# An antibody Fv at the surface of a DUF433 protein

The starting design is an antibody Fv that sits across helices and adjoining loops of a bacterial DUF433 domain-containing protein.

Target sequence: MKREQVINRDPEILGGTPVFDGTRVPVQTLIDYLKAGESVDDFLDGFPSVSREQAEAFLQLALNSALAEGDARTA

Starting design: VH: QVQLKQSGPGLVQPSQSLSITCTVSGFLLSEAQVHWVRQSPGKGLEWLGVIMRSGRIKYNTPFTSRLSINKDNSKSQVFFKMNSLQSNDTAIYYCARDVPDDGEEDAYWGQGTLVTVSA VL: DILLTQSPVILSVSPGERVSFSCRASQSVSDYLHWYQQRTNGSPRLLIKYADELADGIPSRFSGSGSGTDFTLSINSVESEDIADYYCQQNLFGRLTFGAGTKLELK

In silico complex, binder last:
């Protein structure tokens, strides 16, 4: 799933805060849920406008971004 | 039109249990969460818990040991039970559908159930 | 727990005046802050959702503003039917908390 299908930045939605595409739910909310000890299932129950595919794809994008920064330094 | 209708008022003796049924219409319980809130002069509006789309439940910590929430999606009913009531549990109890995350729909509350715990 | 502090406790105004209600959160709730009206013997009625969006059927004299921790509800010209208690409520993380309320009364 491409970034554009996962994350949206629209000035008209929460002032351009990055949200899950097609929703008004900030991607940071999933991170905050996990940091508070909640599960992805708990998050999806609370935020039905977000699909499991989007939530899982976002987590993979975050990992890929962190790994890409490291790869650039060692190449 | 979204509605939440609650079973009638209750007089409860100390240490007994309270049961309230919330019957919903205009939305599906399989696609929404239903919250329970009570209101008293001493503590104002106090969140008690929520039953989620999946049937998973979160309780506010002080109530975890004596509160039970269940639902029947096919009957559009949510069931609230609280045990071991004392006089400070006297309040109006509400079921509510909170503001959904779709950005389109509003919140709706039941009419409230007055519960009086006799001294 | 996210605490919501409302001020003042009581607002006394004359008809036609503008009033503002304050709600402060103990931590950021983004725009997940909603306003309710409760008339005597009534259930809470949603006025404003997501800080600044008017709920269905609510008169345009009501408005909301703010984000993060500081929020304001305003009535630009108070009418006698606006006599009620007003509450802010947050629903970030799926757990609700409410302010203690502000009572609006007419002089």
């Amino acid at each position: 799933m491409k970034r554009e299908q996962v994350i949206n930045r629209d000035p008209e939605i929460l002032g351009g805060t990055p949200v899950f595409d097609g929703t008004r739910v900030p991607v940071q909310t999933l991170i905050d849920y996990l940091k508070a000890g909640e599960s992805v299932d708990d998050f999806l129950d609370g935020f039905p406008s977000v699909s499991r595919e989007q939530a899982e794809a976002f987590l993979q994008l975050a990992l890929n971004s962190a790994l890409a920064e490291g790869d650039a330094r060692t190449a | 039109q979204v509605q939440l209708k609650q079973s009638g008022p209750g007089l409860v003796q100390p240490s007994q249990s309270l049961s309230i049924t919330c019957t919903v219409s205009g939305f599906l319980l399989s696609e929404a969460q239903v919250h329970w809130v009570r209101q008293s002069p001493g503590k104002g509006l106090e969140w008690l818990g929520v039953i989620m789309r999946s049937g998973r439940i979160k309780y506010n910590t002080p109530f975890t040991s004596r509160l039970s929430i269940n639902k029947d999606n096919s009957k559009s009913q949510v069931f609230f039970k609280m045990n071991s009531l004392q006089s400070n549990d006297t309040a109006i109890y509400y079921c509510a559908r909170d503001v959904p995350d779709d950005g389109e729909e509003d919140a709706y509350w039941g009419q409230g159930t007055l519960v009086t715990v006799s001294a | 727990d996210i605490l919501l502090t409302q001020s003042p406790v009581i607002l006394s105004v004359s008809p036609g005046e503008r009033v503002s209600f304050s709600c402060r959160a103990s931590q950021s709730v983004s725009d997940y802050l909603h306003w309710y009206q409760q008339r005597t013997n009534g259930s809470p009625r949603l006025l404003i959702k997501y800080a600044d969006e008017l709920a269905d059927g609510i008169p345009s004299r009501f408005s909301g503003s703010g984000s993060g921790t500081d929020f304001t509800l305003s009535i630009n010209s108070v009418e006698s039917e606006d006599i009620a208690d007003y509450y802010c409520q947050q629903n970030l993380f799926g757990r609700l908390t409410f302010g203690a309320g502000t009572k609006l009364e007419l002089k």

Numbering runs sequentially along each chain, without an antibody scheme. CDR-H2 faces an acidic patch, where heavy Arg56 pairs with target Asp42 and Asp45, and heavy Lys58 with target Glu38. Heavy Asp101 of CDR-H3 meets the target's Phe47–Ser49 loop. Light Asp31, Tyr50 and Glu53 surround target Arg24, while light Phe93 rests on target Asp32 and Tyr33.

All structures and outcomes here come from computation, not from an assay. Each trial is compared with the reference, the best design so far.

## CDR-L3 and the second CDR loops

The first trial, light Gly94→Lys, is predicted to improve binding. Glycine only grazes target Tyr33, whereas lysine lies against target Gly46 and Phe47, and the backbone of light Leu92 gains a hydrogen bond to Tyr33. The long side chain probably covers surface that glycine cannot reach. Lys94 joins the reference.

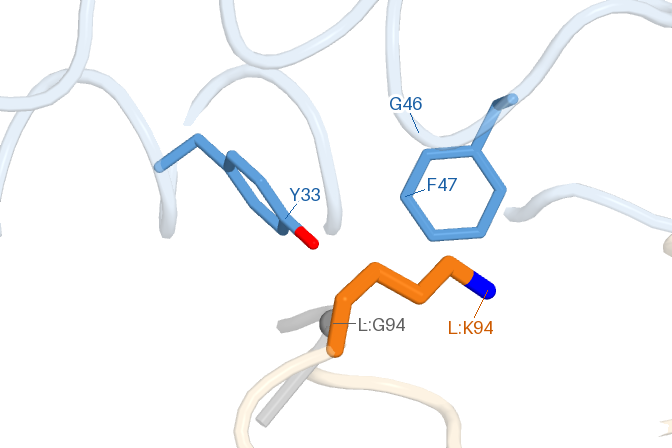
Light Gly94→Lys, with the old residue in gray, the new in orange and target Tyr33, Gly46 and Phe47 in blue. Throughout, dashed lines are the polar contacts of just the one model drawn; some don't hold up in repeat predictions, and the text doesn't count them.

Light Tyr50→Trp is expected to make little difference. Tyrosine rests against target Arg24, while the larger ring hardly reaches it. Light Phe93 picks up contact with target Asp32, but with no net benefit the reference stands.

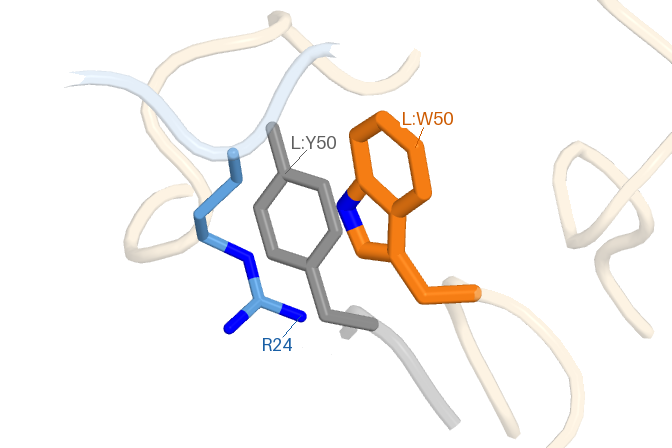
Light Tyr50→Trp beside target Arg24.

Heavy Arg53→Lys / light Tyr50→Phe leaves predicted binding about the same and is not kept. Lysine gives up arginine's hydrogen bonds to the backbone of target Leu44 and Asp45, though heavy Gln33 gains one to Asp45, perhaps in compensation. Phenylalanine still covers target Arg24, suggesting that this contact needs no hydroxyl.

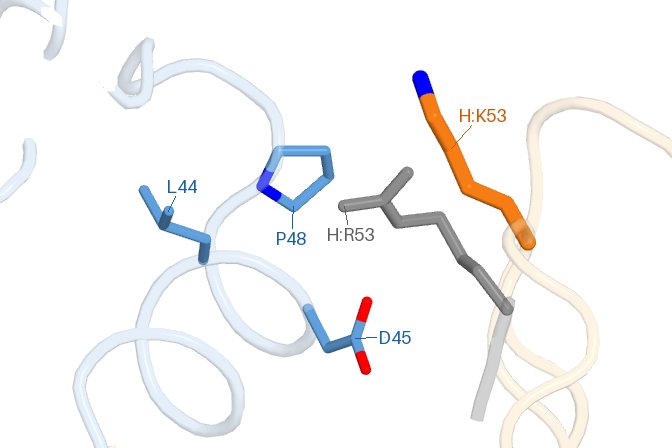
Heavy Arg53→Lys with target Leu44, Asp45 and Pro48.

## CDR-L1 and the surface around target Pro26

With light Tyr32→Asp, the design is predicted to bind better and becomes the reference. The local contacts do not explain this: tyrosine touches target Phe47, and aspartate finds no lasting partner. Any benefit may be indirect, since heavy Arg53 gains a salt bridge to target Asp45 and light Lys94 a hydrogen bond to the target Gly46 backbone, although heavy Lys58 loses its bridge.

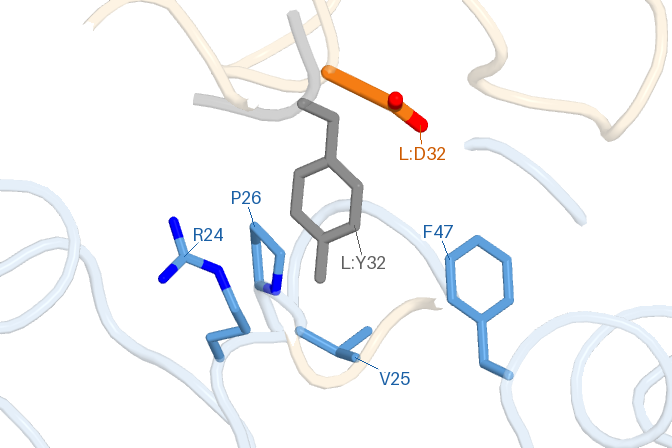
Light Tyr32→Asp near target Arg24, Val25, Pro26 and Phe47.

Light Ser30→His is expected to help. Serine just brushes target Pro26; histidine lies against Pro26 and Gln28 and hydrogen-bonds to target Asp32. A ring that offers both surface and a donor plausibly suits this partly acidic site, and His30 is carried forward.

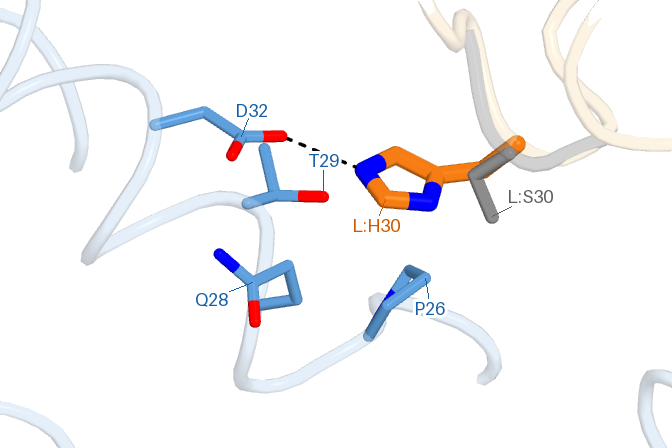
Light Ser30→His with target Pro26, Gln28, Thr29 and Asp32.

## The target's acidic helices

Light Leu92→Tyr is predicted to impair binding, so leucine stays. Tyrosine retains the backbone hydrogen bond to target Tyr33 and adds packing and hydrogen bonds with target Thr29 and Asp32. However, heavy Arg53 and Ser54 lose contacts with target Asp45, as does heavy Asp101 with target Val25. These losses may outweigh the local gains.

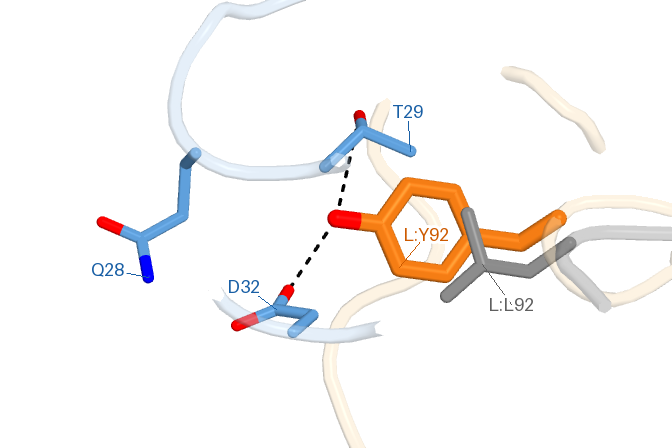
Light Leu92→Tyr facing target Gln28, Thr29 and Asp32.

Predicted binding is essentially unchanged by heavy Arg56→Lys. Either positive side chain forms a salt bridge with target Asp42, so charge seems to matter more than shape. The reference stays as it is.

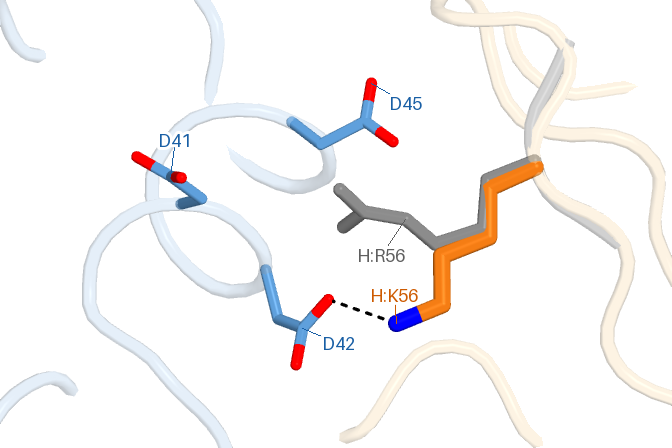
Heavy Arg56→Lys near target Asp41, Asp42 and Asp45.

Heavy Arg56→Lys / light Asp32→Phe / light Leu92→Tyr is predicted to improve binding, and all three substitutions enter the reference. Lys56 keeps the bridge to target Asp42, Phe32 settles onto the nonpolar target residues Pro26 and Phe47, and Tyr92 again engages target Thr29 and Asp32. Heavy Lys58 recovers its bridge to target Glu38, while light His30 lets go of target Gln28 and Asp32.

Alone, Lys56 is neutral and Tyr92 unfavorable. The Phe32 ring may provide a setting that suits Tyr92, but it is not tested separately, so the credit belongs to the combination.

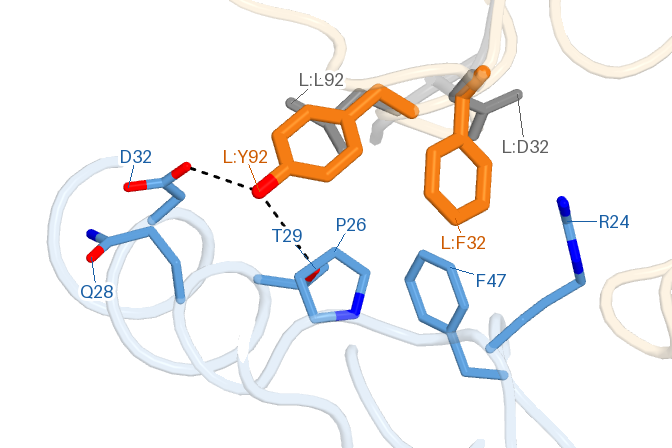
Light Leu92→Tyr / light Asp32→Phe with target Arg24, Pro26, Gln28, Thr29, Asp32 and Phe47.

Heavy Met52→Asn is expected to neither help nor hurt. Packing against target Asp45 gives way to a hydrogen bond, while heavy Arg53 and Ser54 each lose one with that residue. The exchange appears even, and methionine is retained.

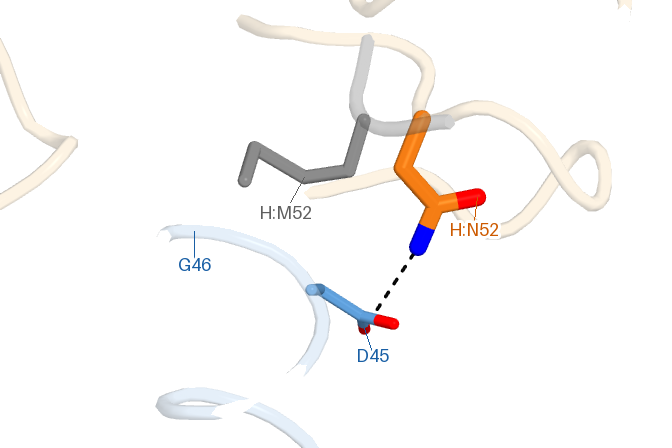
Heavy Met52→Asn beside target Asp45 and Gly46.

The design with light Tyr92→Asp is predicted to bind far worse and is set aside. Tyrosine's contacts with target Thr29, Asp32 and Tyr33 disappear, and a negative charge now sits close to target Asp32. Repulsion probably compounds the lost packing.

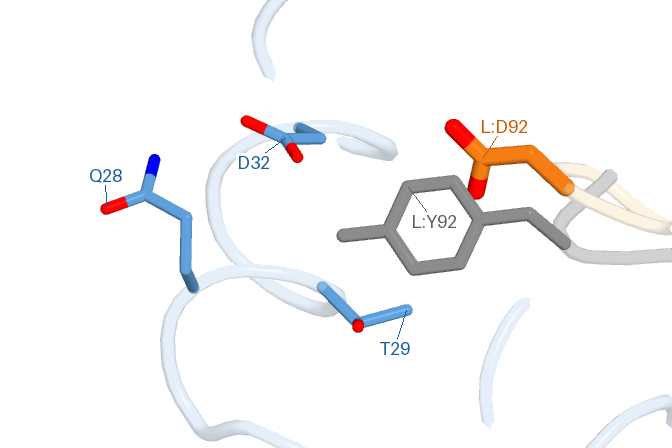
Light Tyr92→Asp facing target Gln28, Thr29 and Asp32.

Light Phe93→Tyr is expected to hurt. Phenylalanine spans target Asp32, Tyr33 and Ala36, but tyrosine keeps only Tyr33. The added hydroxyl may prevent the ring from seating against the helix, and Phe93 stays.

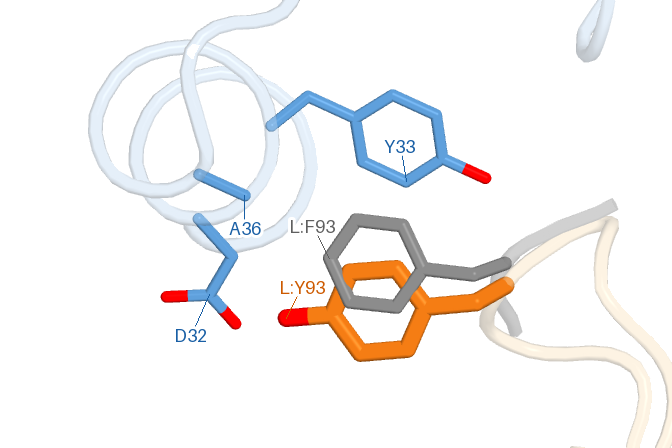
Light Phe93→Tyr with target Asp32, Tyr33 and Ala36.

## CDR-H3, CDR-L3 and their neighbors

Heavy Lys58→Asp / heavy Asp102→Glu / light Tyr50→Trp is predicted to impair binding, and none is kept. Where Asp102 only skims target Arg24, Glu102 reaches target Pro48 and Ser49, and Trp50 maintains contact with Arg24. Asp58, however, loses the salt bridge to target Glu38. Reversing a charge beside an acidic patch is a likely cause, though this trial does not isolate it.

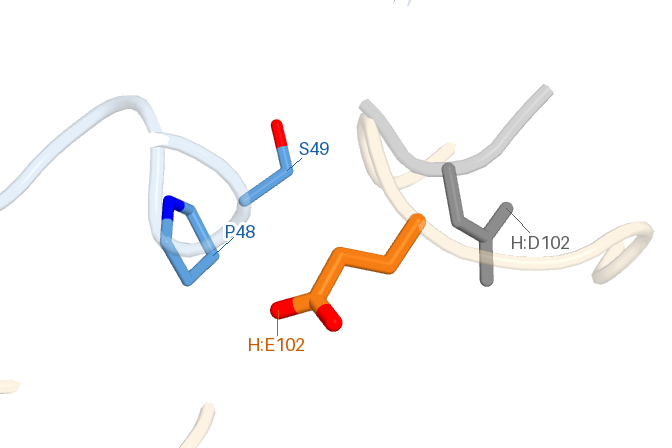
Heavy Asp102→Glu near target Pro48 and Ser49.

Light Phe93→Leu is expected to hurt badly and is dropped. Leucine touches target Tyr33 but misses Asp32 and Ala36, and light Tyr92 loses its backbone hydrogen bond to Tyr33. Together with the tyrosine result, this suggests that the site favors phenylalanine's particular shape, beyond mere hydrophobicity.

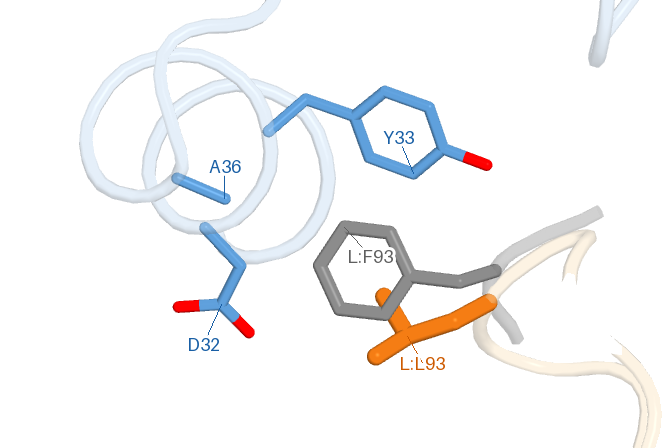
Light Phe93→Leu with target Asp32, Tyr33 and Ala36.

With heavy Asp101→Val, the Fv is predicted to bind much worse. Aspartate lies against target Phe47 and Pro48 and hydrogen-bonds to both the backbone and side chain of Ser49. Valine, whose side chain cannot accept such bonds, keeps only Phe47, and light-chain contacts with target Phe47 and Arg24 also lapse. Heavy Asp102 gains a bond to Ser49, apparently too little to compensate, so Asp101 remains.

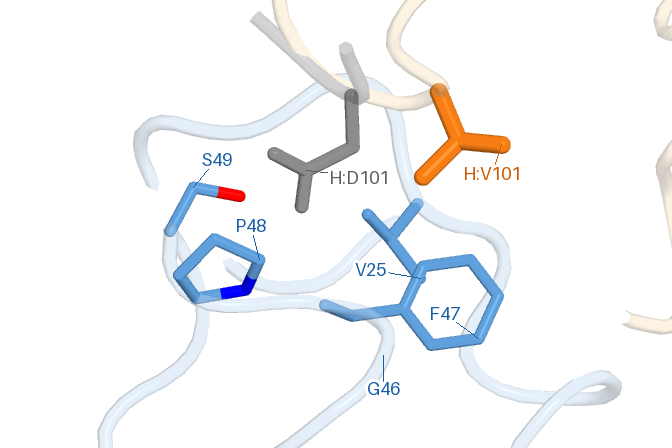
Heavy Asp101→Val among target Val25, Gly46, Phe47, Pro48 and Ser49.

Light Tyr92→Phe is predicted to impair binding. The ring still covers target Thr29 and Asp32, and the backbone bond to Tyr33 survives, but both side-chain hydrogen bonds vanish. Since only the hydroxyl is removed, those bonds probably contribute in this setting. The reference keeps tyrosine.

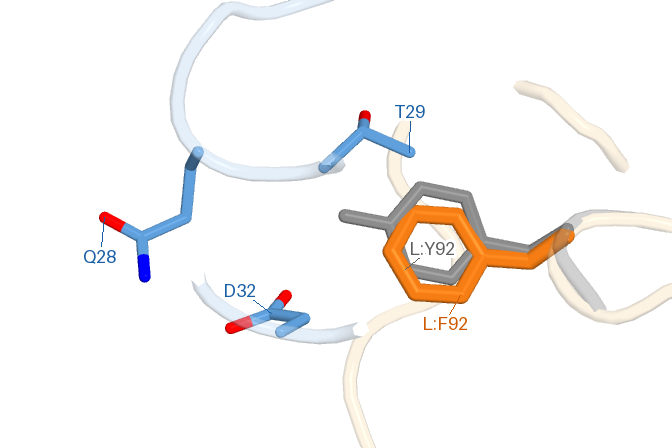
Light Tyr92→Phe facing target Gln28, Thr29 and Asp32.

## CDR-H2 and CDR-L2

Heavy Met52→Tyr / light Glu53→Ile is expected to help, and both substitutions are adopted. Tyr52 lies against target Asp45 as methionine does, while Ile53 gives up the salt bridge to target Arg24 and makes no consistent contact. Heavy Gln33 and Lys56 gain bonds to Asp45 as heavy Arg53 and Ser54 lose theirs, and the light Lys94 backbone bonds to target Tyr33. The rearrangement may explain the gain, but neither substitution can be credited alone.

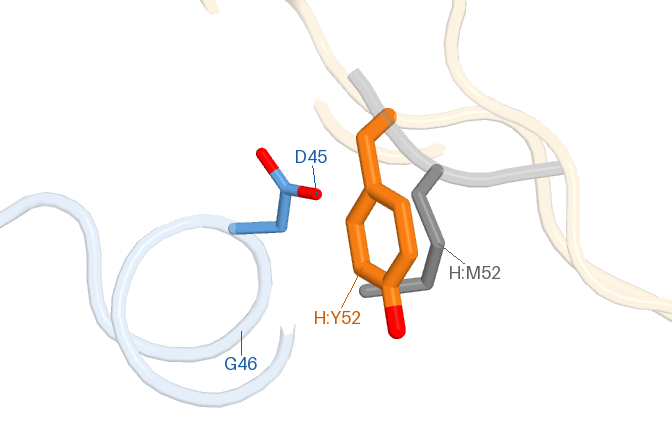
Heavy Met52→Tyr beside target Asp45 and Gly46.

## The whole interface

This reference is the best design overall. Its interface is modelled with confidence, and it is predicted to bind far better than the start. It carries heavy Tyr52 and Lys56 with light His30, Phe32, Ile53, Tyr92 and Lys94.

Final design: VH: QVQLKQSGPGLVQPSQSLSITCTVSGFLLSEAQVHWVRQSPGKGLEWLGVIYRSGKIKYNTPFTSRLSINKDNSKSQVFFKMNSLQSNDTAIYYCARDVPDDGEEDAYWGQGTLVTVSA VL: DILLTQSPVILSVSPGERVSFSCRASQSVHDFLHWYQQRTNGSPRLLIKYADILADGIPSRFSGSGSGTDFTLSINSVESEDIADYYCQQNYFKRLTFGAGTKLELK

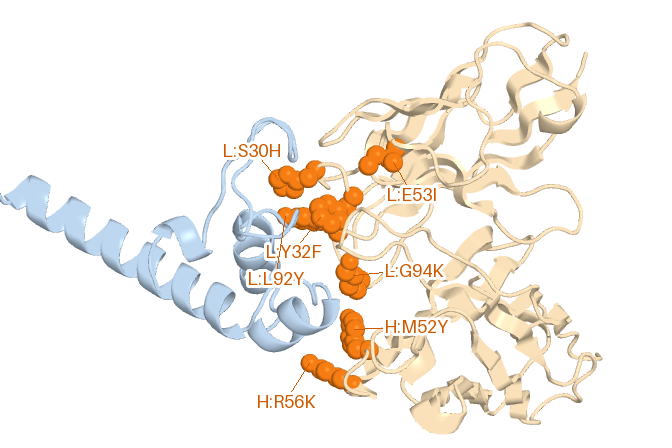
The final complex, with the target in pale blue, the binder in pale orange and side chains that differ from the start as orange spheres.

The predictions favor an aromatic CDR-L3 against the target helix from Thr29 to Ala36: phenylalanine at light 93 and, given suitable surroundings, a hydrogen-bonding tyrosine at light 92. Lysine at light 94 and histidine at light 30 extend the contact surface. In the heavy chain, they favor aspartate at 101 to accept hydrogen bonds from target Ser49, and apparently positive side chains at 56 and 58 facing the acidic patch. Light 50 and heavy 52 tolerate more variety.

The predictions argue against acidic residues beside target Asp32 and probably Glu38, leucine or tyrosine at light 93, and a nonpolar replacement such as valine at heavy 101.